# Fitting a nanobody to a DUF551 protein from Xenorhabdus

A phenylalanine, set in a loop between two glycines and a proline, is the landmark of this site. It belongs to the target, a DUF551 domain-containing protein from Xenorhabdus, and the binder is a nanobody.

Target sequence: MTKEIPWVNIQDRMPEKDGGFPPLCLVYYTYIGGYNQPVTGTGYDWWDTNKEQWEEHENNEVTHWCYMDDIPAP

Starting binder: EVQLVESGGRLVRTGGSLRLSCAASGFTSSNMDEGWFRQAPGKEREVVAAIRSGYESTWHADSVKGRFTISRDNAKNTVYLQMNSLKPEDTAVYYCAARGKTEGGGVSRDYWGQGTQVTVSS

Structure prediction before any mutation:
Amino acid sequence: MTKEIPWVNIQDRMPEKDGGFPPLCLVYYTYIGGYNQPVTGTGYDWWDTNKEQWEEHENNEVTHWCYMDDIPAP
Amino acid sequence: EVQLVESGGRLVRTGGSLRLSCAASGFTSSNMDEGWFRQAPGKEREVVAAIRSGYESTWHADSVKGRFTISRDNAKNTVYLQMNSLKPEDTAVYYCAARGKTEGGGVSRDYWGQGTQVTVSS
């Protein structure tokens, strides 16, 4: 049985702190890499709720996110 | 049962360095966020740095980026905070904390150490 990642669109809402910790999320991103080629992928990143920024990705590169704890088990 | 025990807090001079340790017991190193918080007199407790067990990604507050580094030794089940270029504004009680679900699922829980005092003199 295939389980889908419960992606949240950044236009709908951003992640929030839990227990005072910044949220760690799975992110879906796209950016223009070398030789003007698009790069699409997934990875994980912390959302800094005070700066309203991802730690490892530019905000305009990330379109969707999911809390790490919400990723379905296989 | 989960226990967190901090150590390493002491008086240091401005510009000095210090490493805090947090020995953890009672949980595995997966599916838990671990971190360091601090509380200065008259201020609210704030998160300083975080690390997710099982991942090598870390987070640091802007006030400490480039100066403090969180790390984890999985073999010792111990989280560290390396503090360099210390400033008087870093004076606080530093707490080790963990959050998450233990193996077997259930409700996410918060765990706190008792704190260790760091004092930075001018």

Numbering runs sequentially along each chain and follows no antibody scheme. Nothing here is measured in a lab: both the structures and the effect of each edit come from computer prediction.

At the start, target Phe21 is surrounded by binder Asp33, Phe37, Ala50, Ala97 and Arg99, drawn from the framework and all three binding loops (CDRs). CDR2 also covers strands bearing target Leu24, Tyr44 and Trp46. Each step is compared with the baseline, the best design up to that point.

## Thr58Val

With Thr58Val in CDR2, predicted binding is essentially unchanged. Threonine only grazes target Trp46, and the similarly shaped valine grazes Trp46 and Glu55. The hydroxyl therefore seems to contribute little. The starting design remains the baseline.

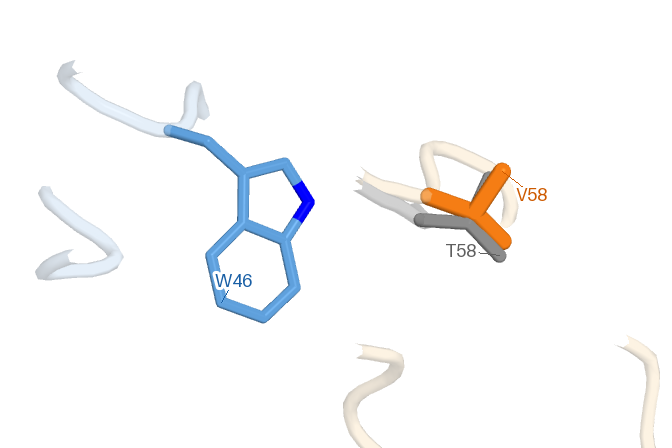
Thr58Val beside target Trp46, with the old side chain in gray, the new one in orange and the target in blue. The close-ups each come from a single predicted structure, whose polar contacts are dashed; the text follows the consensus of the predictions, so the two can differ.

## Gly54Ala and Tyr55Leu

The CDR2 pair Gly54Ala and Tyr55Leu comes out ahead in the prediction. Binder position 54 has no lasting target contact in either form. Tyr55 rests against target Tyr44 and Met68, while leucine in this model keeps only Tyr44. A smaller hydrophobic side chain may fit better, or alanine may steady the loop, but the two effects cannot be separated. Both edits enter the baseline.

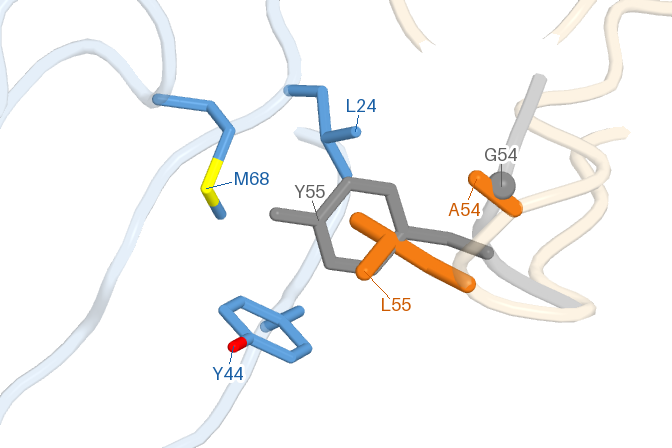
Tyr55Leu and Gly54Ala, with target Leu24, Tyr44 and Met68.

## Ala50Leu and Asp110Ser

Combining Ala50Leu in CDR2 with Asp110Ser in CDR3 greatly reduces predicted binding. Leucine meets the same target residues as alanine: Phe21, Pro22 and Trp46. Ser110 brushes target Gly19, as aspartate does, and also Phe21. Meanwhile, binder Trp59 stops packing against target Asp48. Leucine plausibly crowds a tight space and shifts its neighbours, although serine may share the blame. Neither edit is kept.

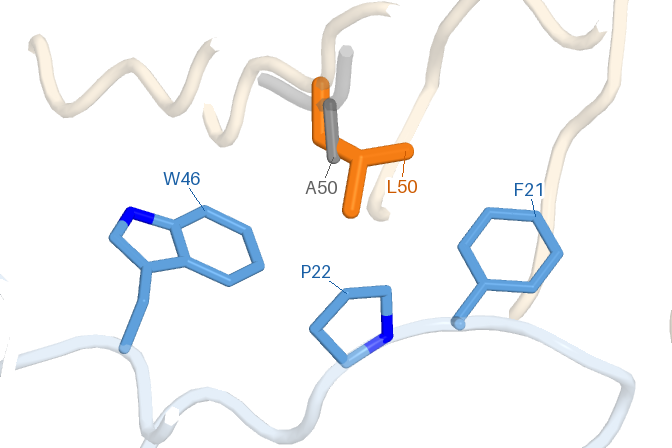
Ala50Leu among target Phe21, Pro22 and Trp46.

## Ala50Gly and Arg99Tyr

Ala50Gly, paired with Arg99Tyr in CDR3, ranks far lower. The model cannot place this binder reliably, so only the old contacts offer clues. Glycine removes the methyl group lying against target Phe21, Pro22 and Trp46, and tyrosine cannot reproduce arginine's salt bridge to target Asp18. Either loss could matter, and the baseline stands.

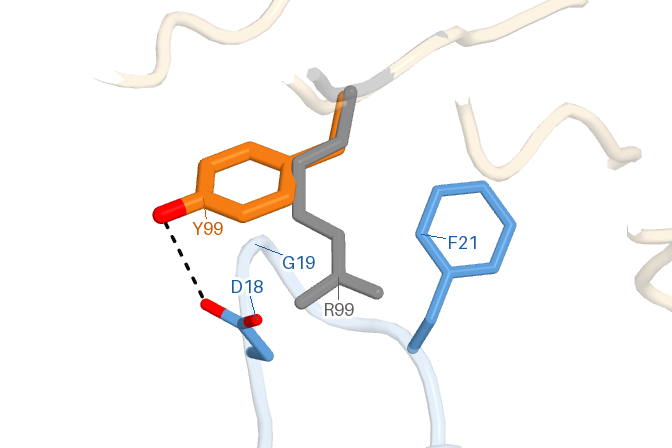
Arg99Tyr, with target Asp18, Gly19 and Phe21.

## Ser53Val

The CDR2 edit Ser53Val comes out behind in the prediction and is dropped. Neither residue touches the target consistently, so contacts do not explain the result. Perhaps a branched, nonpolar side chain suits the loop's shape less well.

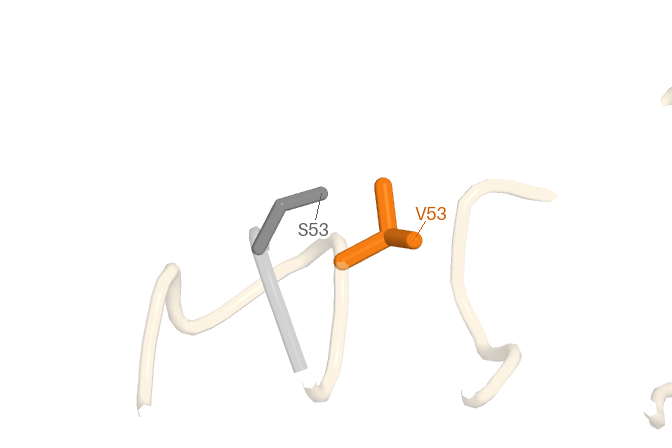
Ser53Val, with no target residue near enough to draw.

## Leu55Trp

Predicted binding is sharply reduced by Leu55Trp, so leucine stays. Tryptophan keeps the contact with target Tyr44 and adds Met68, as the original tyrosine does. Touching more of the target is evidently no guarantee of a better fit. The tyrosine and tryptophan results together suggest that this spot accommodates a medium aliphatic side chain more easily than a large ring.

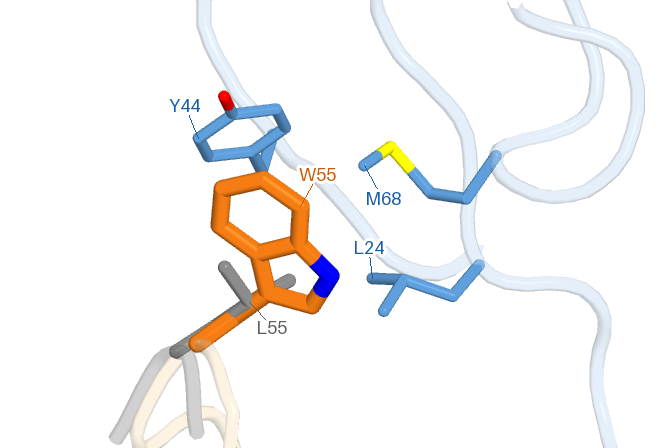
Leu55Trp near target Leu24, Tyr44 and Met68.

## Glu34Ile and Thr58Asp

With Glu34Ile in CDR1 and Thr58Asp in CDR2, the design ranks lower. Binder position 34 only skims target Phe21, before and after. In the current baseline, Thr58 makes a backbone hydrogen bond to target Trp46, which fades to a light touch with aspartate. That loss may contribute, but so may the edit at 34. Both are discarded.

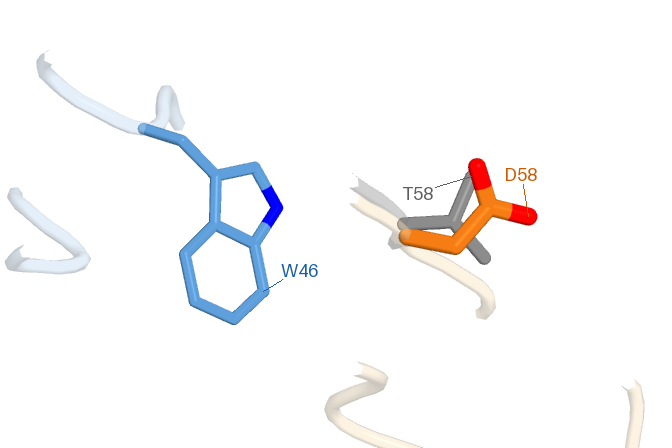
Thr58Asp beside target Trp46.

## Arg52Asp

Arg52Asp, a charge reversal in CDR2, reduces predicted binding. Arginine lies against target Leu24 and Trp46 and forms a salt bridge with Asp69. Aspartate retains the packing but cannot pair with another acid.

The surrounding contacts also shift. Binder Lys101 takes up target Asp69, Ser57 packs against target Trp46, and Arg99 bonds to the backbone of target Asp18, while binder Asp33, Ala50 and Trp59 each lose some packing. The gains apparently do not make up for the losses, and Arg52 stays.

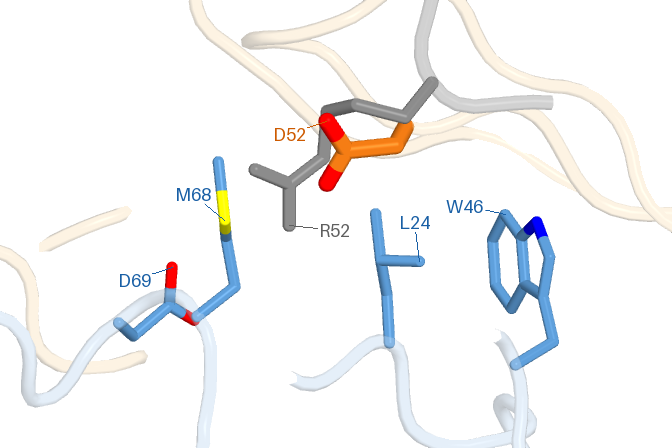
Arg52Asp, with target Leu24, Trp46, Met68 and Asp69.

## Arg52Tyr and Arg99Gly

Together, Arg52Tyr and Arg99Gly come out far behind in the prediction. No dependable arrangement of the complex emerges. The two arginines bridge to target Asp69 and Asp18 respectively, and neither replacement is charged, so losing both pairings is a likely cause. The baseline is retained.

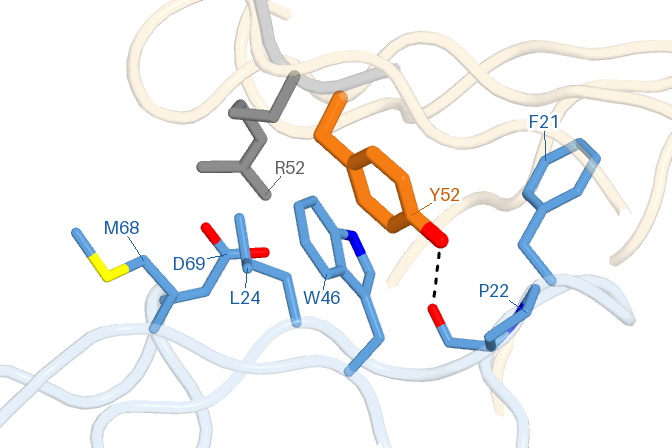
Arg52Tyr amid target residues including Leu24, Trp46 and Asp69.

## Ile51Val and Arg52Ser

The adjacent CDR2 edits Ile51Val and Arg52Ser rank lower and are not kept. Binder position 51 makes only glancing contact with target Trp46 either way. Ser52 still meets Trp46 but gives up target Leu24 and the Asp69 salt bridge. Binder Leu55 picks up Leu24 and Arg99 gains a bond to the target backbone, while Trp59 loses its packing against target Asp48. Arginine's loss is the likelier cause, though it is not isolated here.

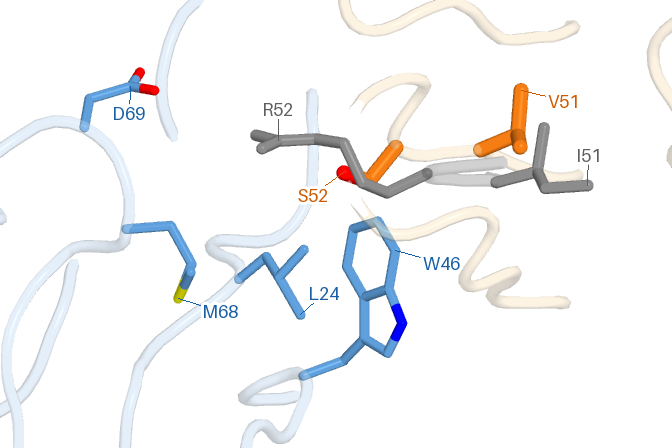
Arg52Ser and Ile51Val, with target Leu24, Trp46, Met68 and Asp69.

## Glu34Met

After Glu34Met in CDR1, predicted binding is reduced, and glutamate stays. Both residues scarcely reach target Phe21, and binder Arg99 even gains a hydrogen bond to the backbone of target Asp18, so the contacts leave the drop unexplained. Both designs with a hydrophobic residue here fall behind, which may reflect a role for glutamate within the nanobody itself.

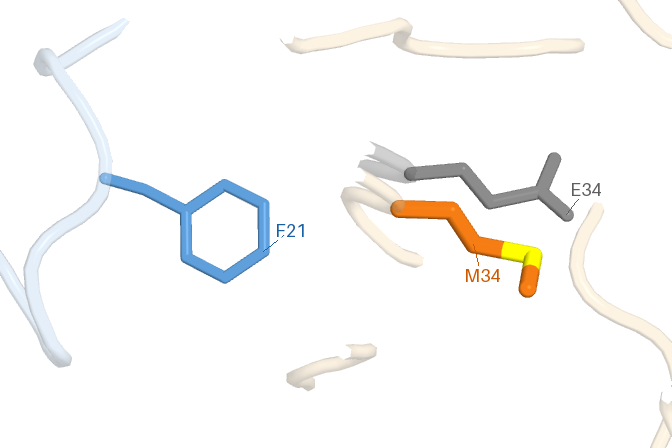
Glu34Met near target Phe21.

## Arg99Phe

On its own, Arg99Phe ranks far lower and is rejected. Arginine lies against target Phe21 and pairs with Asp18, whereas the phenylalanine variant has no trustworthy placement. An aromatic ring might seem a good partner for Phe21, but it offers Asp18 no opposite charge. This single edit, in line with the tyrosine and glycine variants, suggests that arginine's charge and reach help anchor the binder.

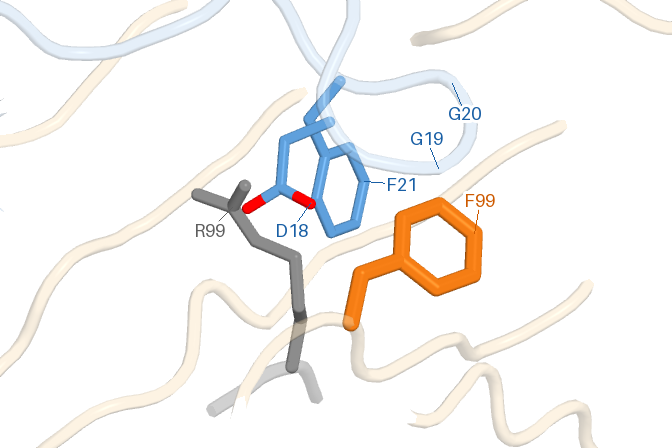
Arg99Phe, with target Asp18, Gly19, Gly20 and Phe21.

## Asp110Thr

With Asp110Thr in CDR3, predicted binding is improved, and the edit joins the baseline. Aspartate lightly touches target Gly19, and threonine brushes both Gly19 and Phe21. So small a change in contact explains little. Removing a negative charge near the loop carrying target Asp18 may be what helps. If so, the earlier Asp110Ser design probably suffers mainly from its Ala50Leu edit.

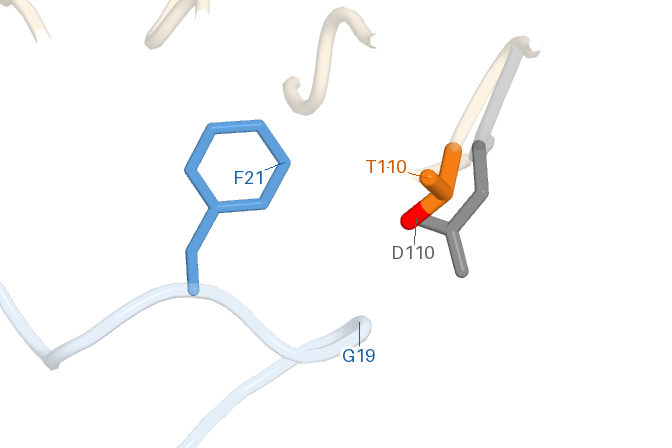
Asp110Thr beside target Gly19 and Phe21.

## Arg52Ile and Ser57Met

The CDR2 combination of Arg52Ile and Ser57Met comes out behind in the prediction. Both new side chains press against target Leu24 and Trp46, but Arg52's salt bridge to Asp69 and Ser57's hydrogen bond to Trp46 disappear. Binder Asp33 and Ala50 lose packing too. Extra hydrophobic surface seems a poor exchange for these polar interactions, and neither edit is carried forward.

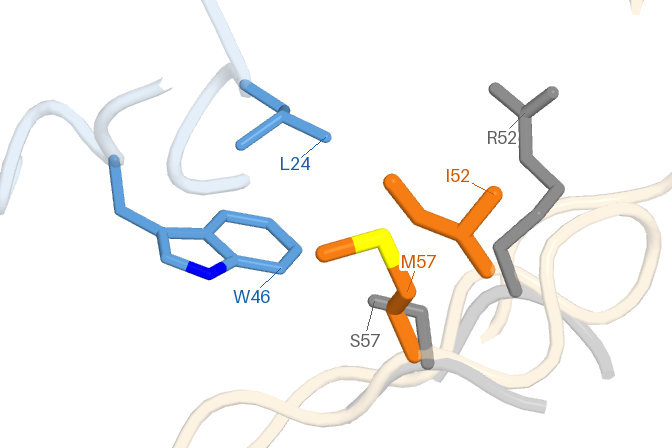
Arg52Ile and Ser57Met near target Leu24 and Trp46, with the old binder laid onto the new pose.

## Trp59Phe and Thr110Gln

Trp59Phe in CDR2 and Thr110Gln in CDR3 rank about level with the baseline, which stays in place. Phenylalanine preserves the packing against target Pro22, Trp46, Asp48 and Glu55, but lacks tryptophan's hydrogen bonds to the two acids. Gln110 settles against target Gly19 and Phe21 and bonds to the Gly19 backbone.

Among other shifts, binder His60 and Arg99 gain hydrogen bonds, while Arg99 loses a salt bridge that it makes to target Asp69 in this baseline. Gains and losses may cancel, so neither edit is shown to be neutral alone.

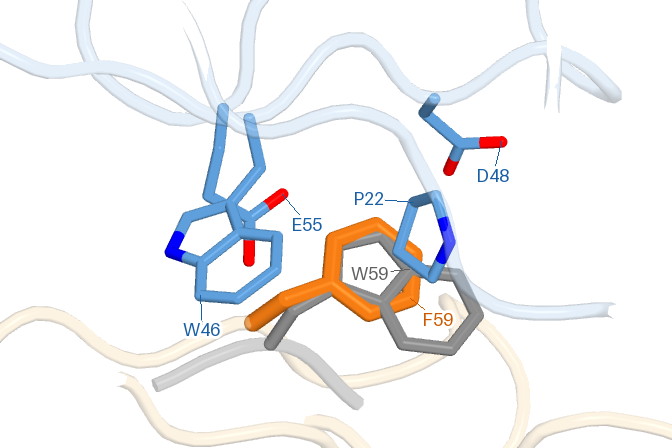
Trp59Phe, with target Pro22, Trp46, Asp48 and Glu55.

## Gly35Tyr and Leu55Val

When Gly35Tyr in CDR1 accompanies Leu55Val in CDR2, predicted binding is greatly reduced. The new complex is too uncertain for its contacts to be read. Binder Gly35 lies just within reach of target Phe21, so tyrosine could occupy space that the target's ring needs. Valine might also reach target Tyr44 less well than leucine. Both edits are set aside.

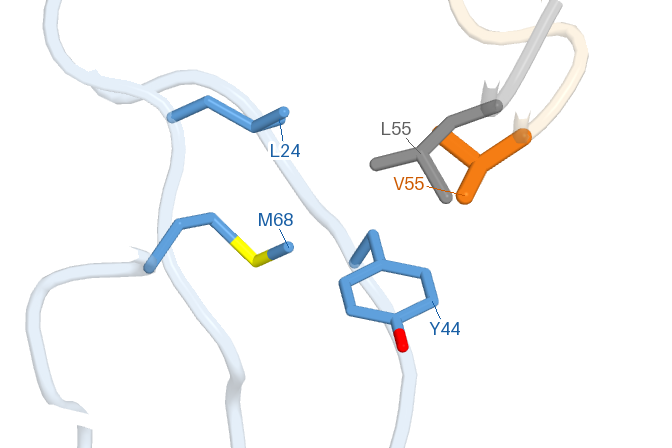
Leu55Val near target Leu24, Tyr44 and Met68.

## Asp33Thr

The CDR1 edit Asp33Thr ranks higher and is adopted. Both residues sit against target Phe21 and Trp46, but threonine offers these rings a methyl group and no charge, which probably suits them better than a carboxylate that prefers water. Binder Arg99 also gains packing against target Gly19 and gives up its salt bridge to Asp69, while keeping the one to Asp18.

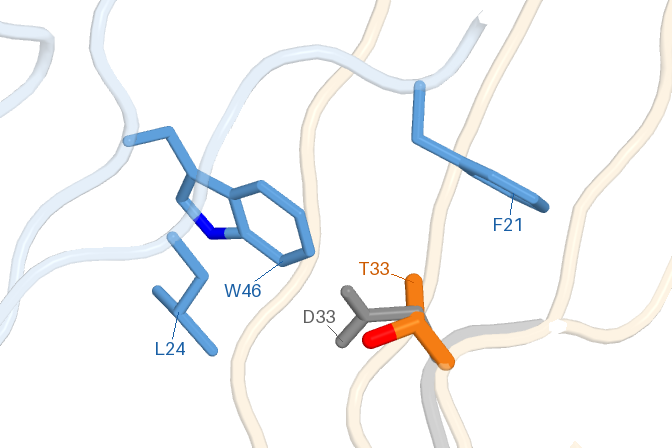
Asp33Thr among target Phe21, Leu24 and Trp46.

## The resulting design

The best design carries Asp33Thr, Gly54Ala, Tyr55Leu and Asp110Thr. It comes out far ahead of the start in the prediction, although confidence in its modelled interface is only moderate.

Final binder: EVQLVESGGRLVRTGGSLRLSCAASGFTSSNMTEGWFRQAPGKEREVVAAIRSALESTWHADSVKGRFTISRDNAKNTVYLQMNSLKPEDTAVYYCAARGKTEGGGVSRTYWGQGTQVTVSS

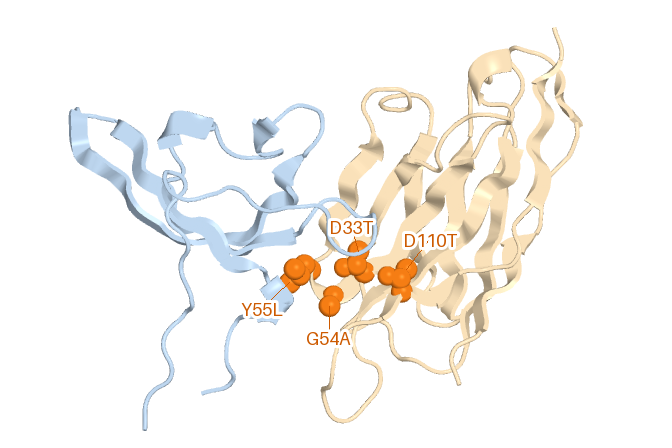
The whole final complex, with the target in pale blue, the binder in pale orange and the side chains that differ from the start as orange spheres.

## What this target wants from a binder

The predictions favor a close, largely nonpolar fit around target Phe21, Pro22 and Trp46. Binder Thr33, Phe37, Val47, Ala50 and Ala97 supply it, although positions 37, 47 and 97 are untested. Neutral threonine is preferred to aspartate at 33, and also at the more peripheral 110. An aromatic residue at 59 extends the packing, while Ser57 and the backbone of Thr58 hydrogen-bond to target Trp46. Leucine appears to suit position 55, against target Tyr44 and Met68.

They also favor long, positive side chains opposite two target acids: binder Arg99 at Asp18, above all, and Arg52 at Asp69. Every design that replaces either arginine ranks lower. Framework Asp62 and Lys65 add untested salt bridges to target Lys51 and Glu55.

Besides the loss of those arginines, the predictions argue against tryptophan at binder position 55, valine at 53 and hydrophobic replacements for Glu34. On the less certain evidence of paired edits, they also favor keeping Gly35 and Ala50, whose small size seems to leave room for the target's phenylalanine.